# Editing a nanobody against a universal stress protein

The target is a universal stress protein from unclassified Spirochaetota.

Target sequence: MSDKKIKFLVAVGFSEKPEDVLEKAVEVARKYKAKVYTIHVIAEMPKLTFYYDAYRLWEDFRDSAVTEAMDLLKRYIGKMAEDYRDIEPIIEVGDPGIKILEKAEELDVDLIIMGHHVRTGLTHILHQNSCERVVRHSKKPVLMFNVVEDE

Starting nanobody, numbered sequentially along the chain: QVQLVESGGGLVQAGGSLRLSCAASKRTFSLGYMAWFRQAPGKEREFVAKIRTTDDTTTYGDSVKGRFTISRDKGKNTVYLQMDSLKPEDTAVYYCAATYSTFVTNSPKGYVYWGQGTQVTVSS

This is the structural model for those sequences.
């Protein structure tokens, strides 16, 4: 009898909509008693960018962002995946598509789950690349949930 | 870009001790893990030890447990490997590695930044 644990890698944005990707991923995970790894990737910022709070714009800004993102991810998991305990939160820094593919390989997951947010206007153009990279380059099965956002 | 510089390697007699250091550049993100790997001639790169930088939780490879200690300087992105009770089988190039990831396995694949390595040679 095989004891192999089924493993999902779920790419997580910070949305609270009922049809959110994490909530749907947990529904599937329950049926397979899967281990869920949730991954949120913090995109790298240009080195020469400065903002209103200058101390937050230096290289150390990204150090505190990892801590804050982990706290938010844990709260999001608690909100969207209430009683499912086999979840491991992961924060990465880099290109989202690349980091998702690399972590999926390292963990040898059985399924990558991600959302494709349909947006209109300029925001649509800026968000397309990571989903396309994962789909084009994944050697693991990919499940995509299409999510439409009114903004 | 993170740059890692190892130091402290050398020649030591069996039973002796060495302390390796690895400094990360000051302009890096807070690293999630720092680790040591080693590679003996003709062998694959082997996990030695890792430390999670948020709480200093340590993990060791089976061949070094009880003899090696990983630690870091709390004010700096510097990691140390104290190697005690050295054996000829510990002879290898030792590499420092780092990642911003908050979760890694003991595989080299989880690490993005690597030093150039420092030679440790343990004589009989």

The structures and binding effects described here may be plausible, but all are computed rather than measured.

## Mutant 1

F29D/S101D/T105K is predicted to bind far more weakly than the starting design, which remains the incumbent. In that design, binder Phe29 rests against target Asp63, Ser101 hydrogen-bonds to target Glu92 and Lys103, and Thr105 to target Glu106. The mutant cannot be placed reliably, but both new aspartates would face acidic side chains, so repulsion is a likely contributor.

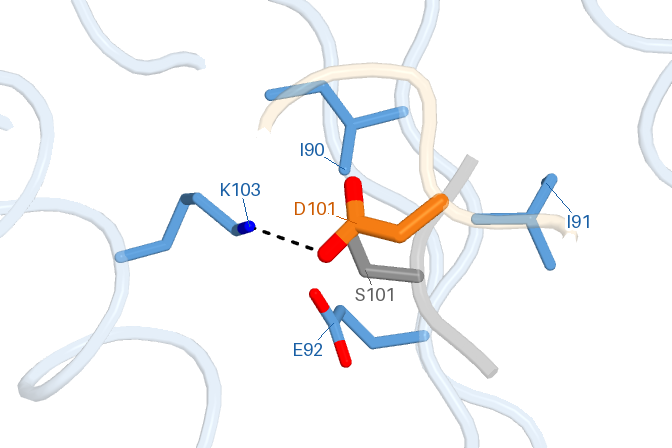
S101D is shown with the old side chain in gray, the new one in orange, and target residues including Glu92 and Lys103 in blue. Dashes in these pictures mark polar contacts in a single prediction; only those that persist from model to model count as bonds in the text.

## Mutant 2

With F29W/Y100N/T102Y, predicted affinity falls sharply. The incumbent's Tyr100 lies against target Val93, while its Thr102 touches target Met70 and bonds to the backbone of target Ile91 through both main chain and hydroxyl. No dependable complex emerges. A tyrosine probably cannot reproduce threonine's short reach to that strand, though the other edits may share the cost.

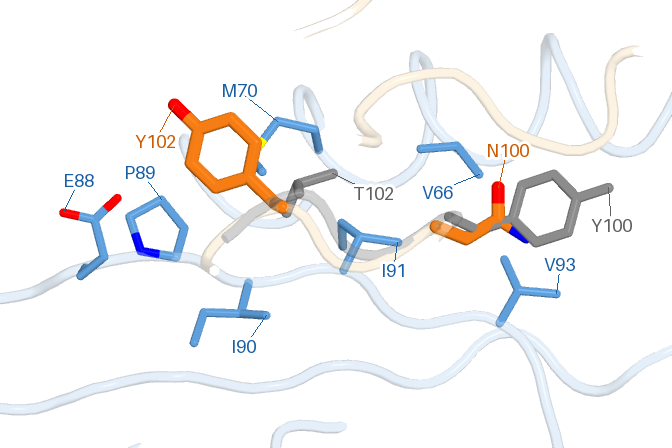
T102Y and Y100N are overlaid on the incumbent's pose, near target Met70, Ile91 and Val93.

## Mutant 3

F29I/S30I/F103E is predicted to diminish binding greatly. Binder Phe29 and Ser30 normally contact target Asp63, and the Phe103 ring in CDR3 nestles among target Tyr37, Glu88, Ile90 and Leu107. The mutant's placement is uncertain, but glutamate would bring a charge onto a largely hydrophobic patch, beside another acid.

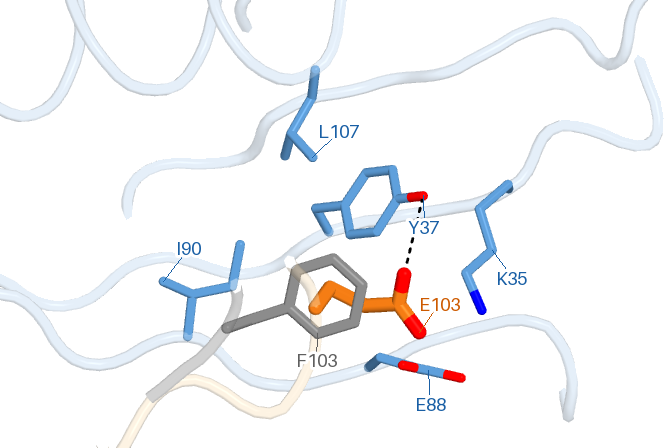
F103E appears with target Tyr37, Glu88, Ile90 and Leu107.

## Mutant 4

Predicted binding is much weaker for R27K/T102A/V104K, which finds no convincing fit. In the incumbent, Arg27 leans on target Glu59, and Val104 only grazes target Lys103 and Glu106. Alanine at binder position 102 lacks the hydroxyl that bonds to target Ile91, a plausible loss that cannot be separated from the effects of the lysines.

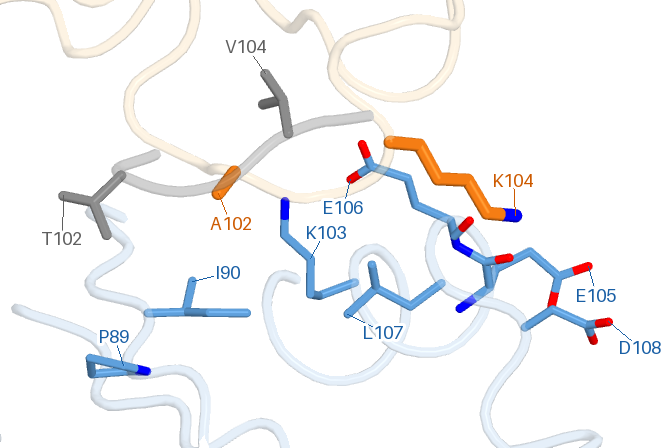
T102A and V104K are superposed on the incumbent's pose, with target Ile90, Lys103 and Glu106.

## Mutant 5

T28N/S30K/V112D is predicted to bind more tightly and becomes the incumbent. Where binder Val112 merely brushes target Lys99, Asp112 forms a salt bridge with it, despite lying near target Glu102. In CDR1, Lys30 stays against target Asp63 but loses serine's backbone hydrogen bond, and Asn28 is as peripheral as the threonine it replaces. The salt bridge is an attractive explanation, although no edit is tested alone.

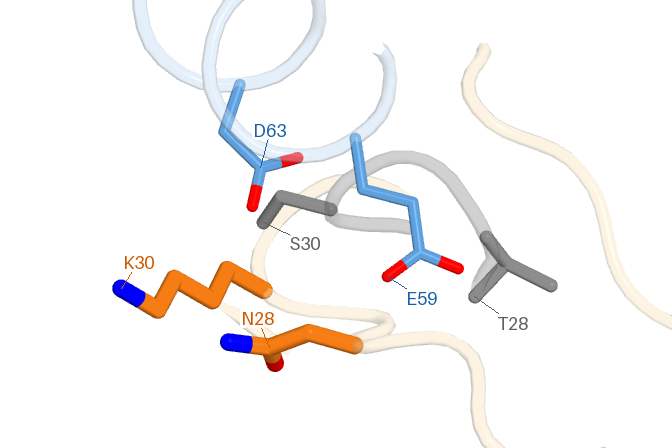
S30K and T28N are seen beside target Glu59 and Asp63.

## Mutant 6

R27K/N28D/S101T makes predicted affinity decrease steeply. The incumbent's Arg27 has no stable partner, its Asn28 skims target Asp63, and its Ser101 hydrogen-bonds to target Glu92. With no trustworthy model of the mutant, the reasons are conjecture: Asp28 may repel the target's acid, and threonine's extra methyl may crowd the serine site.

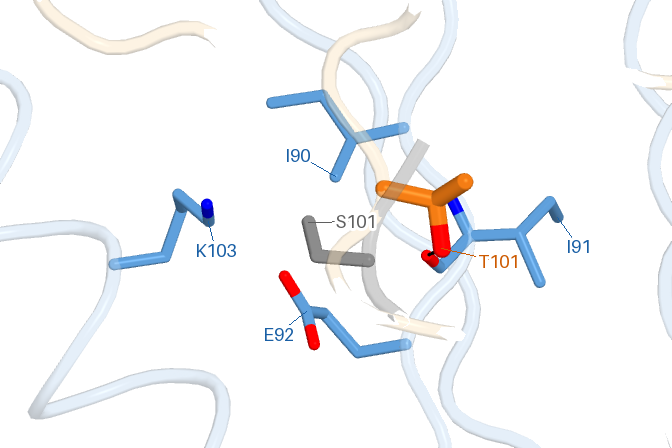
S101T is drawn with target Ile90, Ile91, Glu92 and Lys103.

## Mutant 7

With K26Y/N28K/K30R, predicted affinity rises, and all three edits pass into the new incumbent. Binder Lys28 lies along target Arg62 and bonds to it through its backbone, while Arg30 restores the backbone bond to target Asp63. Binder Tyr26 only brushes target Lys47 and Tyr55.

The unedited neighbours change too. Binder Arg27 gains a salt bridge to target Asp63, and Phe29 gains packing against target Ile42 and Arg62, as binder Tyr100 gives up its contacts with that arginine. The benefit seems to come from reseating CDR1 as a whole against the target helix.

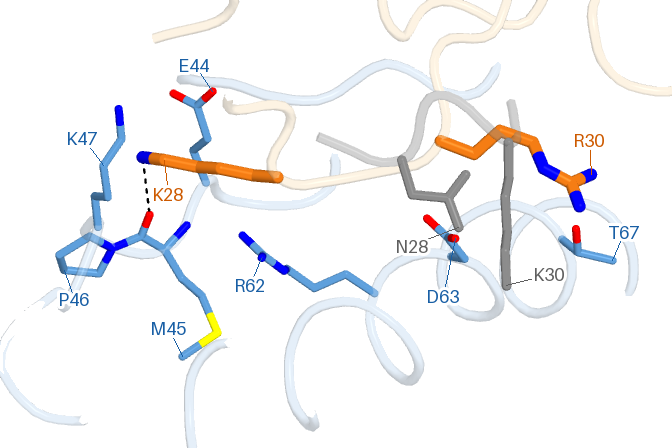
N28K and K30R are shown near target Arg62 and Asp63, with the previous binder overlaid on the new pose.

## Mutant 8

F29I/K109Q/G110Y is predicted to bind much more weakly. The incumbent's Phe29 sits among target Ile42, Arg62, Ala65, Val66 and Val93, and its Lys109 forms a salt bridge with target Glu105. Isoleucine may fill the ring's site poorly, glutamine lacks the charge, and tyrosine adds bulk near target Glu106. The mutant's geometry is too uncertain to distinguish these possibilities.

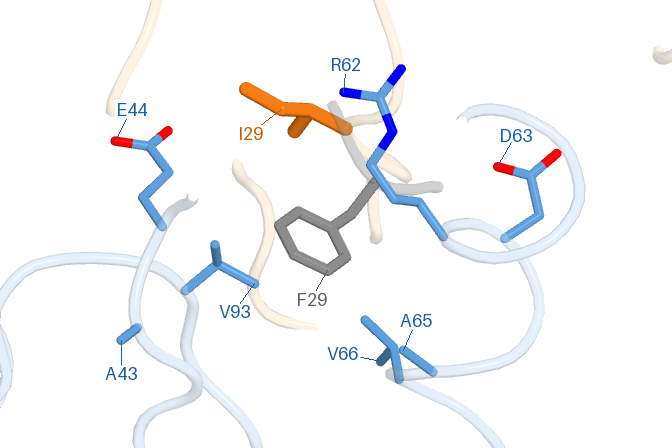
F29I is mapped onto the incumbent's pose among target Arg62, Ala65, Val66 and Val93.

## Mutant 9

For K28T/R30S/G110N, predicted binding is far weaker. The binder shifts, and positions 28 and 30 lose their backbone bonds to target Arg62 and Asp63. Binder Arg27 loses its salt bridge, and Phe29 leaves target Ile42 and Arg62. New hydrogen bonds, including one from binder Asn110 to target Glu106, apparently cannot compensate.

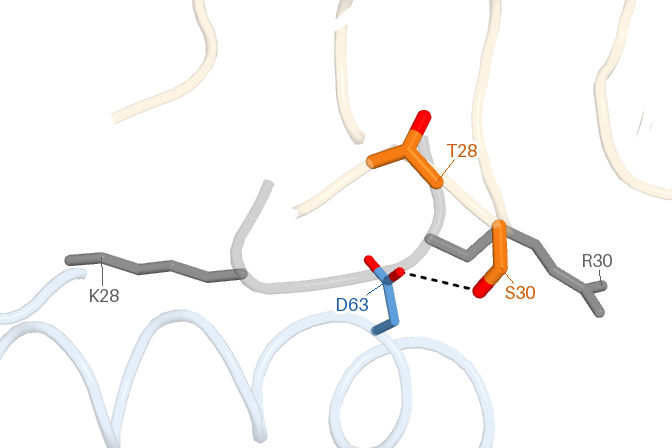
K28T and R30S appear beside target Asp63, with the incumbent superposed on the mutant's pose.

## Mutant 10

K28Q/T105V/Y113E is predicted to diminish binding substantially. Binder Gln28 loses the backbone bond to target Arg62, and again the Arg27 salt bridge and part of Phe29's packing disappear, although binder Leu31 now meets target Asp63 and Val66. In CDR3, Val105 keeps its backbone bond to target Glu106 but has no hydroxyl to offer it. Binder position 113 loses only a glancing contact with target Glu44.

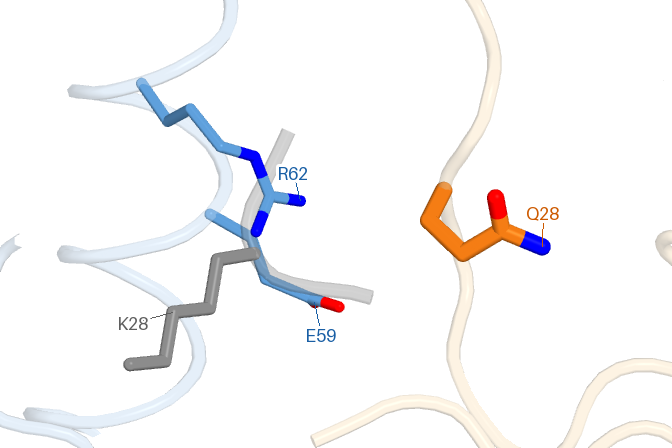
K28Q is shown with target Glu59 and Arg62, the incumbent overlaid on the mutant's pose.

## Mutant 11

Under F29I/Y100M/V104K, predicted affinity falls a long way, and no binding mode is well defined. The incumbent's Phe29 and Tyr100 both contact target Val93. Their replacements are hydrophobic too, so ring shape may matter, but binder Lys104 could also be unwelcome near target Lys103.

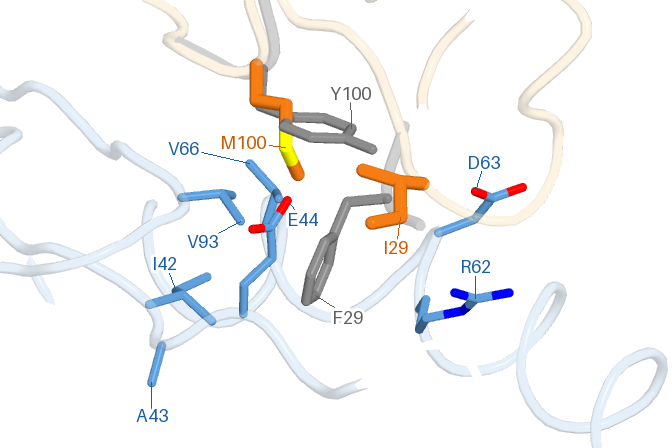
F29I and Y100M are placed on the incumbent's pose, with target Ile42, Arg62, Val66 and Val93.

## Mutant 12

K28Q/K109T/G110T is predicted to bind far more weakly. Binder Gln28 lets go of target Arg62, and Thr109 cannot keep lysine's salt bridge to target Glu105. Binder Thr110 adds hydrogen bonds to target Lys103 and Glu106, but as in mutant 9, new bonds here do not appear to offset losses elsewhere.

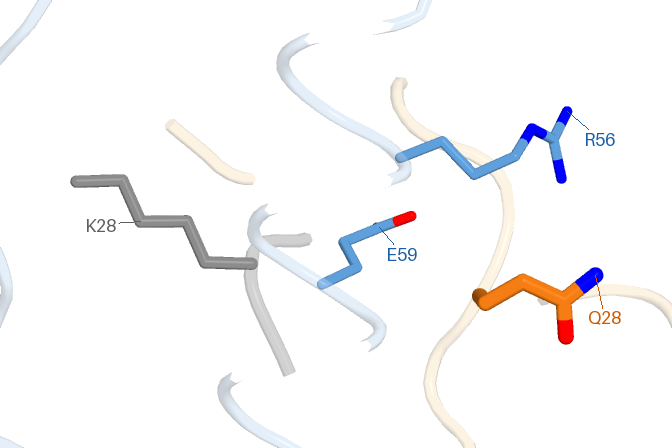
K28Q is drawn with target Arg56 and Glu59, the incumbent aligned to the mutant's pose.

## Mutant 13

Predicted affinity decreases markedly with T102I/V104G/D112K, and the model settles on no clear complex. Isoleucine keeps the branching of binder Thr102 but lacks its hydroxyl for target Ile91. Binder Lys112 would trade a salt bridge to target Lys99 for repulsion, even if nearby acids suit it, and Gly104 may loosen CDR3.

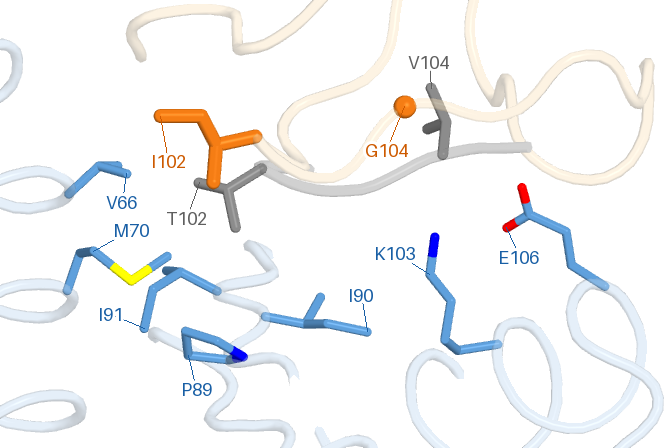
T102I and V104G are overlaid on the incumbent's pose, near target Met70, Ile91, Lys103 and Glu106.

## Mutant 14

F29S/Y100R/V104S gives much weaker predicted binding. Serine would leave most of binder Phe29's site empty, and arginine would put a charge where binder Tyr100 covers target Val93. Lost hydrophobic packing is a reasonable inference, though the mutant's own contacts cannot be assigned.

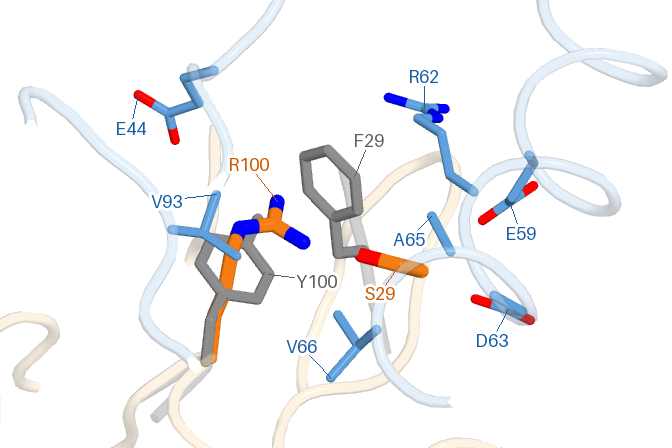
F29S and Y100R are set on the incumbent's pose, with target Arg62, Ala65, Val66 and Val93.

## Mutant 15

K28R/F29R/S101P is predicted to diminish binding severely, leaving no credible pose. Binder position 28 keeps its charge, but Arg29 would bring another into a mostly nonpolar site beside target Arg62. Proline removes the Ser101 hydroxyl that bonds to target Glu92 and Lys103, and may also distort the binder's backbone next to Thr102.

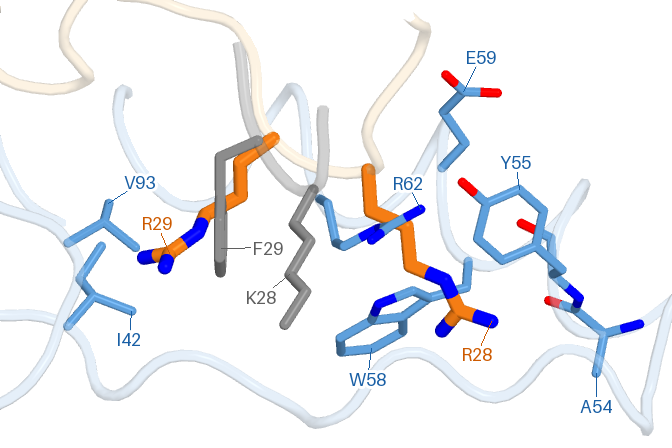
F29R and K28R are superposed on the incumbent's pose, near target Ile42, Glu59, Arg62 and Val93.

## Mutant 16

With F29W/F103S/D112G, predicted binding is far weaker. The binder moves, and Trp29 makes a backbone bond to target Asp63 in place of phenylalanine's packing, suggesting that the larger ring fits poorly. Binder Arg27 loses its salt bridge, and Lys28 its hold on target Arg62. In CDR3, Ser103 hydrogen-bonds to target Glu88 but no longer covers target Tyr37 or Leu107, while Gly112 forfeits the bridge to target Lys99.

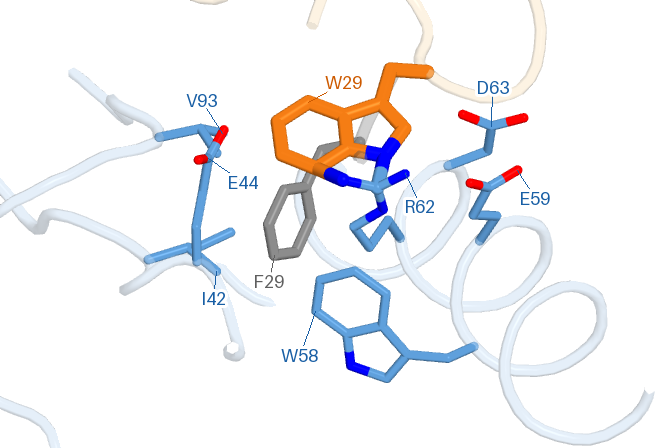
F29W is seen with target Ile42, Arg62, Asp63 and Val93.

## Mutant 17

Y100F/S101A/V104S is predicted to bind much more weakly, with no reliable placement. Alanine cannot make binder Ser101's side-chain bonds to target Glu92 and Lys103. That is the likeliest cost, since Phe100 keeps a ring for target Val93 and binder Val104 makes little contact, but the edits are not separated.

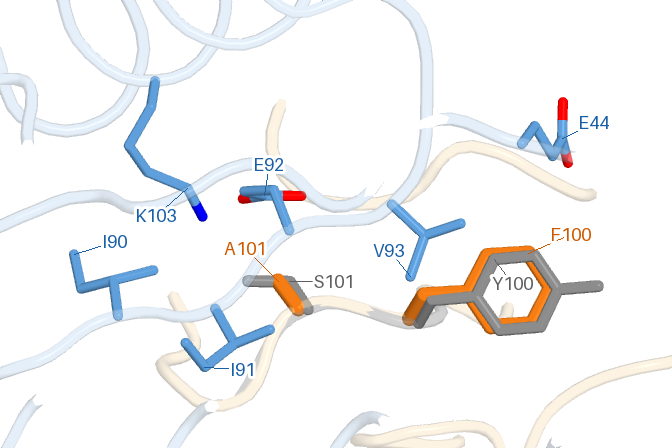
Y100F and S101A are laid over the incumbent's pose, with target Glu92, Val93 and Lys103.

## What this target wants from a binder

The best design is mutant 7, which carries K26Y/T28K/S30R/V112D relative to the start and is predicted to bind far more tightly than that design.

Final sequence: QVQLVESGGGLVQAGGSLRLSCAASYRKFRLGYMAWFRQAPGKEREFVAKIRTTDDTTTYGDSVKGRFTISRDKGKNTVYLQMDSLKPEDTAVYYCAATYSTFVTNSPKGYDYWGQGTQVTVSS

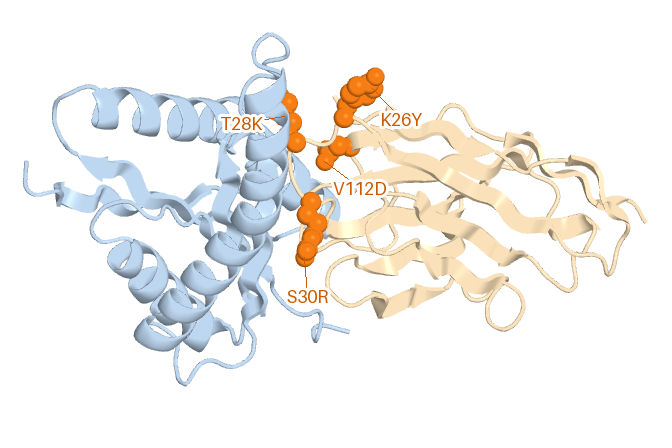
The final complex has the target in pale blue and the binder in pale orange, with side chains that differ from the start as orange spheres.

The predictions favor a CDR1 seated against the target helix bearing Arg62 and Asp63. Binder Phe29 supplies the hydrophobic packing, Arg27 a salt bridge, and Lys28 and Arg30 long side chains with backbone hydrogen bonds.

In CDR3, they favor Tyr100 over target Val93, small hydroxyl-bearing residues at 101 and 102 along the target's Ile91 and Glu92, and Phe103 on the patch around target Ile90. On the neighbouring helix, target Glu106, Glu105 and Lys99 are best matched by a hydroxyl at binder position 105, a positive charge at 109 and a negative charge at 112, respectively.

The predictions argue against putting acids at binder positions 28 and 29, replacing the interface phenylalanines, removing the bonding hydroxyls, or giving up established contacts for hydrogen bonds at 110. Because every mutant combines several edits, each of these preferences remains an inference.